The target is a DUF305 domain-containing protein, with the sequence: MNIMKTALATAIATLAFSAPALAQDAGFESPEQCTDMSAVGEMDHSAMGHDGPADDTGSESVDLDAMPEHVQENMRRMAITMPAMEEGMMREDADVAFACAMIAHHQGAIDMAQVLLEYGDDPQMIELAGEIIAAQVGEIDKMTAWLVENAE

The starting design is a 67-residue minibinder: QTEQEKAEEHRKLLQALEEIGGILTQARAELAGTDFSDKEHARRTKRIAAVQKVYDALAKRVKELEQ

Computed backbone of the complex, before any changes:
């Protein structure tokens, strides 16, 4: 065992007081082919990502701090991926729109699976979360490769 | 497939493993640092085992990509 591997393990340990979710959320960006402003017009993120169902119960001031931590974390992660999915689906070419929207969708699913692994207790759901991560990482890479070859 | 695309899949799996490794480290520290009831201790131990299996499966896929 060499000193480099031991030093890397120590660095991982020092990251233990950092929120694990920061590494995933800070890293997500849609492929370059998905952010071209030549789409059918820009969509306001709040109009697409945060428009709930029509709700006439009045106050929408939900106190997120009062909710379980897994709800708060899912909401934080979805605030990044939902607008990206909505922007991606507005591409004029239907194949490009599918790939762009589905890349963001799959990242959101991976994020939810990670949250389940942190807060969940059921072995069947934990196993399913792992399967989702494995499969959907591969699907993101397929769609990203297709965009590089076909949308430039 | 480009080398950049293969490197991107590998990078995303490594990011997932890093996050899952942190979950395992924290869960083990909590189990070692808290005097839980026997029932709660067993529940937490079973959870850690299930998450460890996920980690091991993804690590195996990473190794396969490196070959």
């Amino acid at each position: 065992m060499n000193i480099m591997k031991t030093a890397l393990a120590t660095a991982i340990a020092t990251l233990a007081f950092s929120a694990p979710a920061l590494a995933q959320d800070a890293g997500f960006e849609s492929p370059e082919q998905c952010t071209d402003m030549s789409a059918v017009g820009e969509m306001d993120h709040s109009a697409m990502g945060h428009d709930g169902p029509a709700d006439d119960t009045g106050s929408e001031s939900v106190d997120l701090d009062a909710m379980p931590e897994h709800v708060q974390e899912n909401m934080r992660r979805m605030a990044i991926t939902m607008p990206a999915m909505e922007e991606g689906m507005m591409r004029e070419d239907a194949d490009v729109a599918f790939a762009c929207a589905m890349i963001a969708h799959h990242q959101g699913a991976i994020d939810m699976a990670q949250v389940l692994l942190e807060y969940g207790d059921d072995p069947q759901m934990i196993e399913l979360a792992g399967e989702i991560i494995a499969a959907q990482v591969g699907e993101i890479d397929k769609m990203t490769a297709w965009l590089v070859e076909n949308a430039e | 497939q480009t080398e950049q695309e293969k490197a991107e899949e590998h990078r995303k799996l490594l990011q997932a493993l890093e996050e899952i490794g942190g979950i395992l480290t924290q869960a083990r520290a909590e189990l070692a640092g808290t005097d839980f009831s026997d029932k709660e201790h067993a529940r937490r131990t079973k959870r850690i085992a299930a998450v460890q299996k996920v980690y091991d499966a993804l690590a195996k896929r990473v190794k396969e990509l490196e070959q």

All structures and effects here come from computational assessment of the interface, not from experiment.

We begin with A50D, which is expected to reduce affinity relative to the starting design, our first parent. Ala50, on the binder's second helix, rests against the target's Pro123 and Ile126. With aspartate there, the binder cannot be placed reliably on the target, so we have no new contacts to explain the loss. We keep the parent.

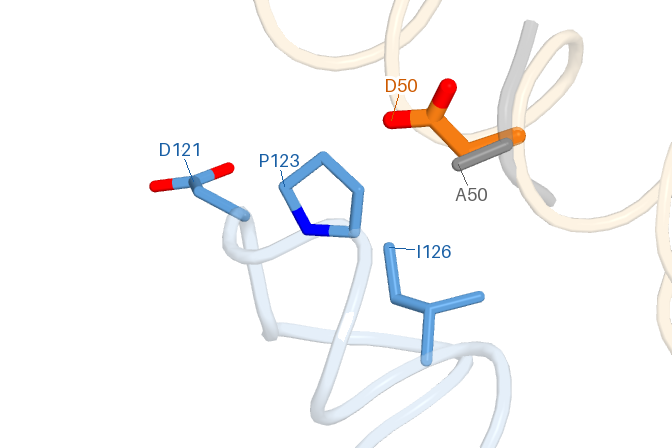
A50D with the target's Asp121, Pro123 and Ile126, showing the old side chain in gray, the new one in orange and target residues in blue. Dashes in these pictures mark polar contacts in a single prediction; the text goes by what most predictions agree on, which may be fewer bonds.

Next comes E19I, and this replacement is expected to enhance affinity greatly. Glu19, on the binder's first helix, forms a salt bridge with the target's Arg77 and lies against Gln114. Isoleucine gives up the bridge, keeps Gln114 and adds the target's Ile133, which suggests that a branched hydrocarbon suits this spot better than a charge does.

The whole binder also shifts. Its Lys12 leaves the target's Ile140 and meets Gly138, while its Gln15 and Ala16 settle against Val137 and Ala134, respectively. Binder Glu5 loses touch with target Ala145, and binder Glu9 escapes the like charge of target Asp141. Any of these changes may contribute. This design becomes the parent.

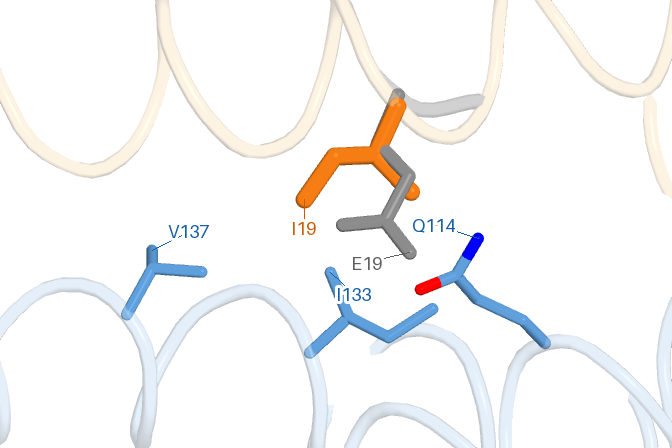
E19I with the target's Gln114, Ile133 and Val137, the old binder superimposed on the new pose.

On this background we return to A50D, and now the expectation is enhanced affinity. In the parent, binder Ala50 contacts only the target's Ile126, whereas the longer aspartate reaches Pro123 as well. Plausibly the shifted pose leaves room for a side chain that the earlier one could not accommodate. Notice that the same replacement can have opposite effects in different parents. We carry E19I+A50D forward.

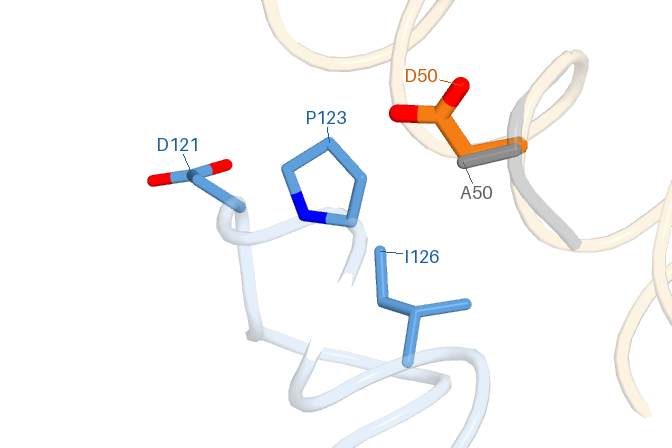
A50D beside Asp121, Pro123 and Ile126 of the target.

One turn along the second helix, V54N is expected to reduce affinity sharply. The binder's Val54 sits against the target's Ile126, but asparagine only grazes Ile126, Glu127 and Gly130. On the other helix, binder Gln15 also loses its contact with target Val137. A polar amide is probably a poor substitute for valine against a hydrophobic side chain, and we stay with the parent.

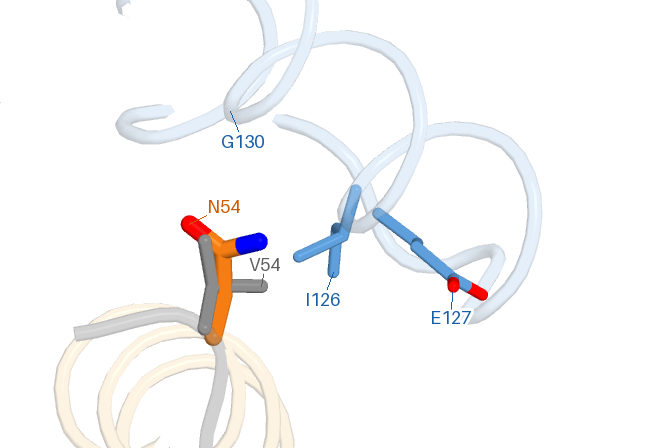
V54N with target residues Ile126, Glu127 and Gly130.

With V51E, we expect a large reduction in affinity. Binder Val51 lies against the target's Leu117, and the glutamate design has no dependable pose. A likely reason is that a carboxylate would have to shed water beside a leucine, which offers neither a charge nor a side-chain hydrogen bond in return.

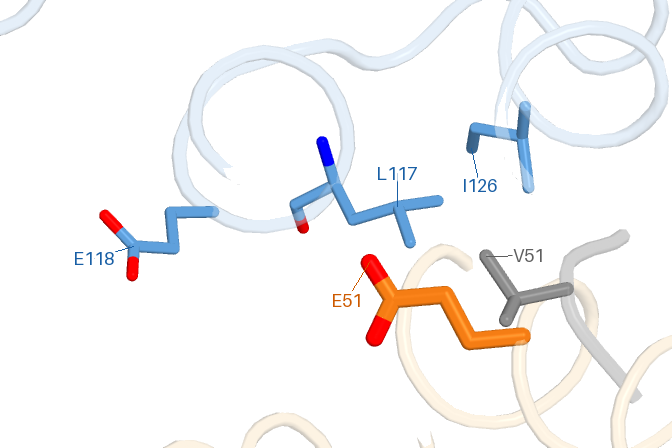
V51E near the target's Leu117, Glu118 and Ile126.

At the same position, V51Y is expected to reduce affinity greatly as well. In place of valine's contact with target Leu117, we again get an uncertain binding arrangement. Tyrosine is uncharged, so charge alone cannot account for both results. Taken together, they suggest a site for something compact and nonpolar, and the binder keeps Val51.

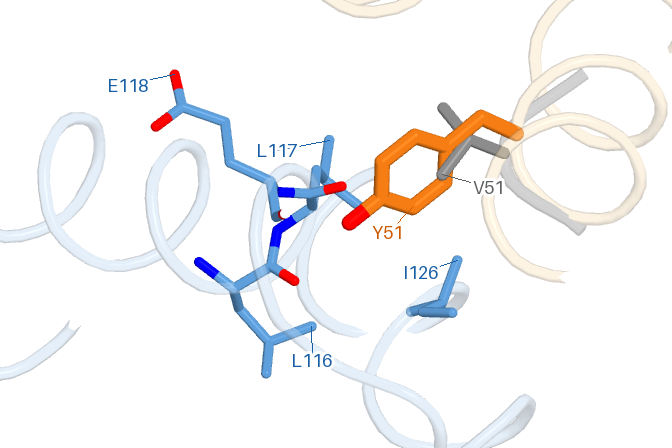
V51Y overlaid on the parent's pose, with the target's Leu116, Leu117, Glu118 and Ile126.

Back on the first helix, I20N brings a steep drop in expected affinity. The binder's Ile20 only brushes the target's Leu117, Gly130 and Ile133, yet with asparagine no convincing complex emerges. Such light contacts hardly explain so large an effect. Isoleucine may fill space at the hydrophobic center of the interface, or help hold the binder's helices together. It stays in the parent.

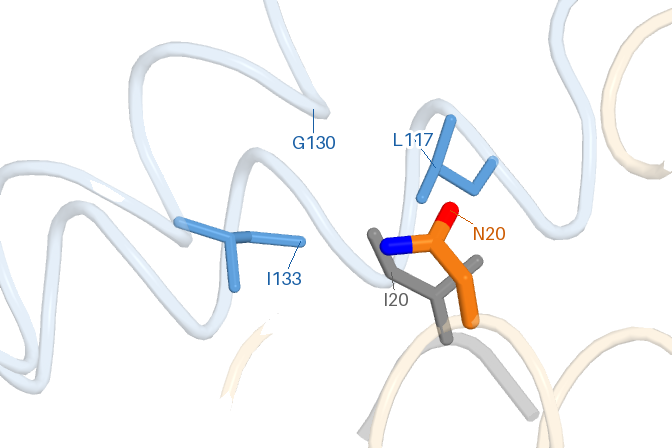
I20N placed on the parent's pose, alongside target residues Leu117, Gly130 and Ile133.

The next design carries L58F and is expected to enhance affinity. Leu58, on the binder's second helix, makes no consistent contact with the target, while phenylalanine lies against the target's Gly130 and Ala134. Those two residues are a helical turn apart and have almost no side-chain bulk, so they probably offer a shallow surface on which a flat ring can rest. Our parent is now E19I+A50D+L58F.

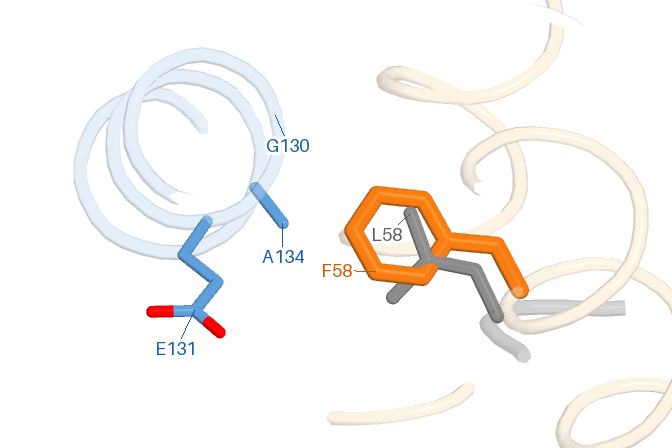
L58F with Gly130, Glu131 and Ala134 of the target.

Now take K12L, a replacement expected to reduce affinity. Lys12, on the binder's first helix, contacts the target's Gly138; leucine keeps that contact and adds Ala134. The contacts therefore do not explain the loss, and they remind us that touching more of the target need not help. We retain lysine.

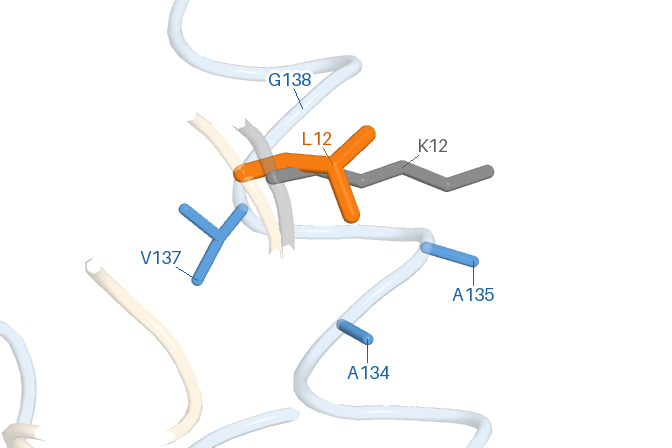
K12L beside the target's Ala134, Ala135, Val137 and Gly138.

For Q26F, expected affinity is about the same as the parent's. Gln26, farther along the binder's first helix, just skims Phe17 in a loop of the target. You might imagine two aromatic rings pairing up, but the new phenylalanine finds no lasting contact. Little is lost or gained, and the parent stands.

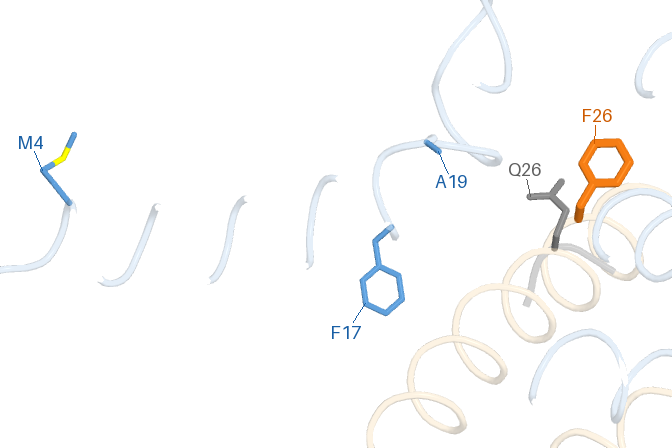
Q26F with target residues Met4, Phe17 and Ala19.

Returning to binder position 12, K12Q is expected to leave affinity essentially unchanged. Glutamine trades lysine's contact with target Gly138 for one with Ala134, and the binder's Ile23 picks up the target's Glu118. The positive charge thus seems dispensable. Since glutamine is tolerated and leucine does less well, this position may prefer a polar side chain. We do not carry the replacement forward.

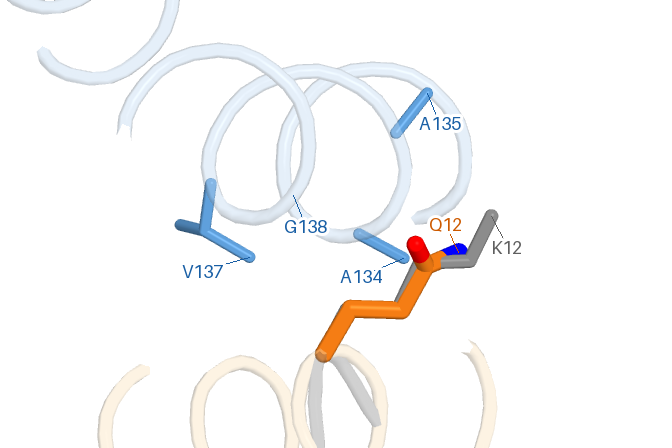
K12Q with the target's Ala134, Ala135, Val137 and Gly138, the old binder overlaid on the new pose.

Then we have I19A, for which we expect greatly reduced affinity. Binder Ile19 nestles against the target's Gln114 and Ile133, and cutting it back to a methyl group leaves no well-defined pose. This helps us interpret E19I: removing the glutamate is probably only part of that gain, because the hydrophobic bulk of isoleucine appears to matter in itself. Ile19 remains.

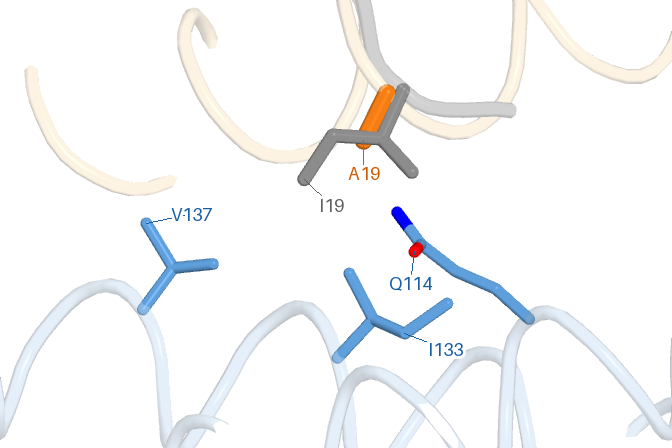
I19A next to the target's Gln114, Ile133 and Val137.

Q26K makes no appreciable difference to expected affinity. The binder's glutamine has only its faint contact with target Phe17, and lysine engages nothing consistently. An amide, an aromatic ring and a positive charge all fare alike here, which suggests that position 26 lies outside the working interface. The parent is unchanged.

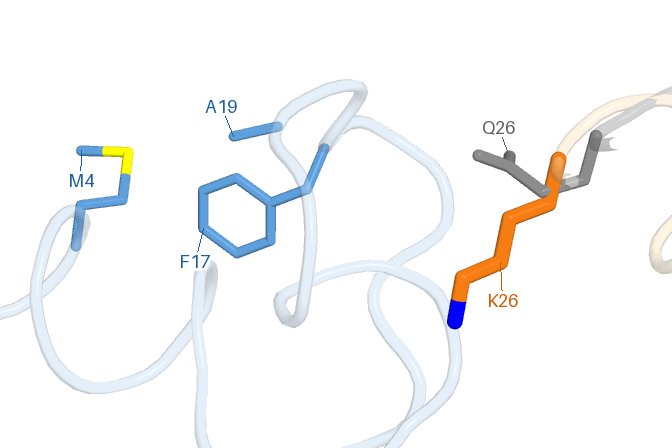
Q26K with Met4, Phe17 and Ala19 of the target.

The replacement Q15Y is expected to reduce affinity. Gln15, on the binder's first helix, both rests on the target's Val137 and forms a hydrogen bond to Asp141. Tyrosine preserves the packing but loses the hydrogen bond. The binder's Arg11 gains a salt bridge with that same aspartate, apparently without making up the difference, so we keep glutamine.

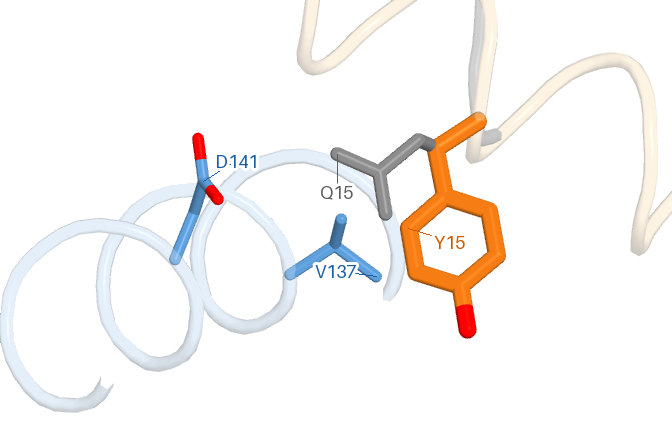
Q15Y beside target residues Val137 and Asp141.

With F58M, we expect affinity to hold roughly steady. The binder's Phe58 covers the target's Gly130 and Ala134, while methionine touches Gly130 alone. An aromatic ring therefore seems optional. What phenylalanine and methionine share, and leucine lacks, is contact with Gly130, so nonpolar reach may be what counts. The parent keeps Phe58.

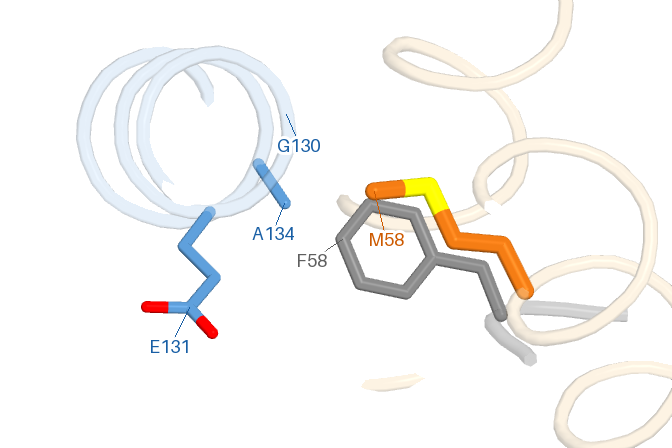
F58M near the target's Gly130, Glu131 and Ala134.

On the first helix, I20Y is expected to reduce affinity severely. Binder Ile20 sits lightly against the target's Leu117, Gly130 and Ile133, and the tyrosine design cannot be positioned with any certainty. Light contact evidently does not guarantee spare room. Considering asparagine and tyrosine together, we can infer a need for a nonpolar side chain of moderate size, and isoleucine stays.

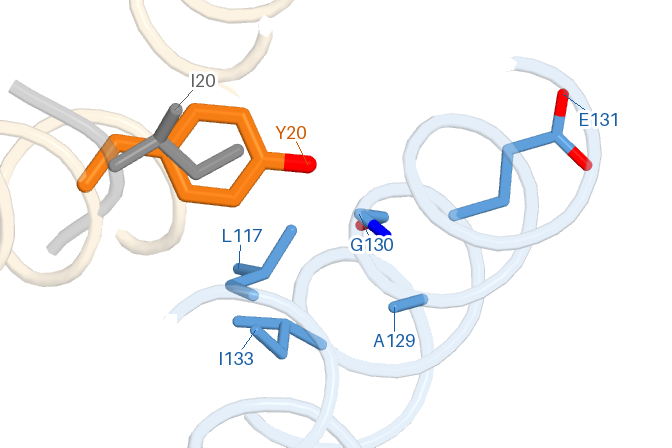
I20Y superimposed on the parent's pose, with the target's Leu117, Ala129, Gly130, Glu131 and Ile133.

For R47W, the expectation is a large loss of affinity. Arg47, on the binder's second helix, forms hydrogen bonds to the backbone of the target's Glu118, Tyr119 and Gly120, lies against the first two, and makes a salt bridge with Asp121. Here a target helix ends in a loop, where exposed carbonyl groups and an acidic side chain suit arginine well. Tryptophan has neither the charge nor the array of hydrogen-bond donors, which is probably why its design has no reliable pose. We keep arginine.

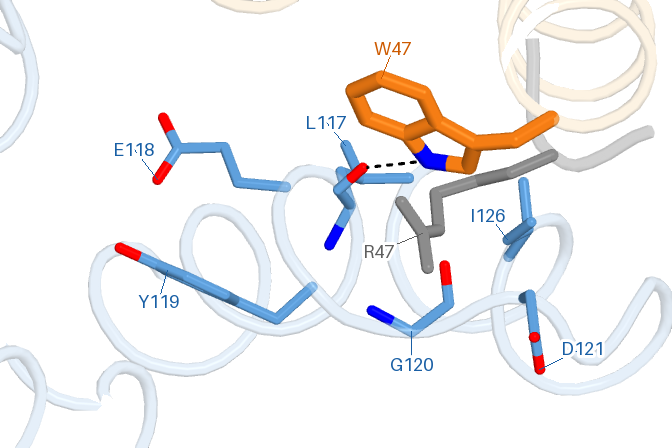
R47W with the target's Leu117, Glu118, Tyr119, Gly120, Asp121 and Ile126.

The best design of the series is therefore E19I+A50D+L58F. Its interface is predicted with confidence, and its expected affinity is far higher than that of the starting design. Its sequence is: QTEQEKAEEHRKLLQALEIIGGILTQARAELAGTDFSDKEHARRTKRIADVQKVYDAFAKRVKELEQ

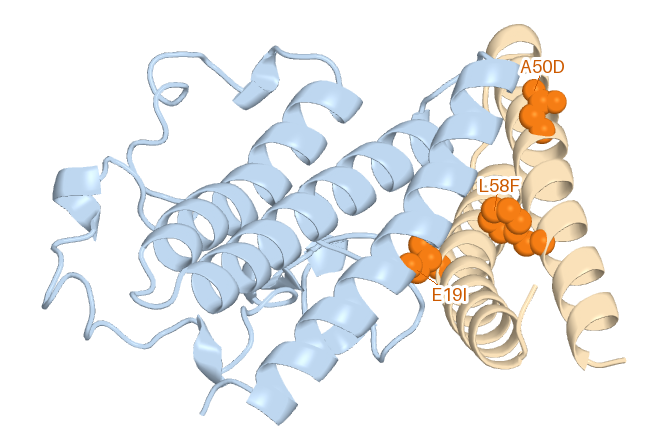
The whole final complex, with the target in pale blue, the binder in pale orange and the side chains from E19I+A50D+L58F as orange spheres.

So what does this target want from a binder? The predictions favor a nonpolar center of carefully matched size. On the binder's first helix, Ile19 meets the target's Gln114 and Ile133, with Ile20 alongside and Ile23 against Gln114 and Leu117. On the second, Val51 and Val54 cover the target's Leu117 and Ile126, and phenylalanine or methionine at position 58 reaches its Gly130.

Around that center, they favor specific polar partners: binder Arg47 at the end of the target helix, sharing target Asp121 with binder Arg43, and binder Gln15 bonded to target Asp141. Aspartate at binder position 50 helps in the design carrying Ile19, though it hurts in the starting one. Position 12 accepts lysine or glutamine, and position 26 is indifferent to the replacements tried.

What they disfavor in the binder is shrinking Ile19, putting polar or bulky aromatic side chains at 20 or 51, making 54 polar, placing leucine at 12, or exchanging the hydrogen bonds of Gln15 or Arg47 for an aromatic ring.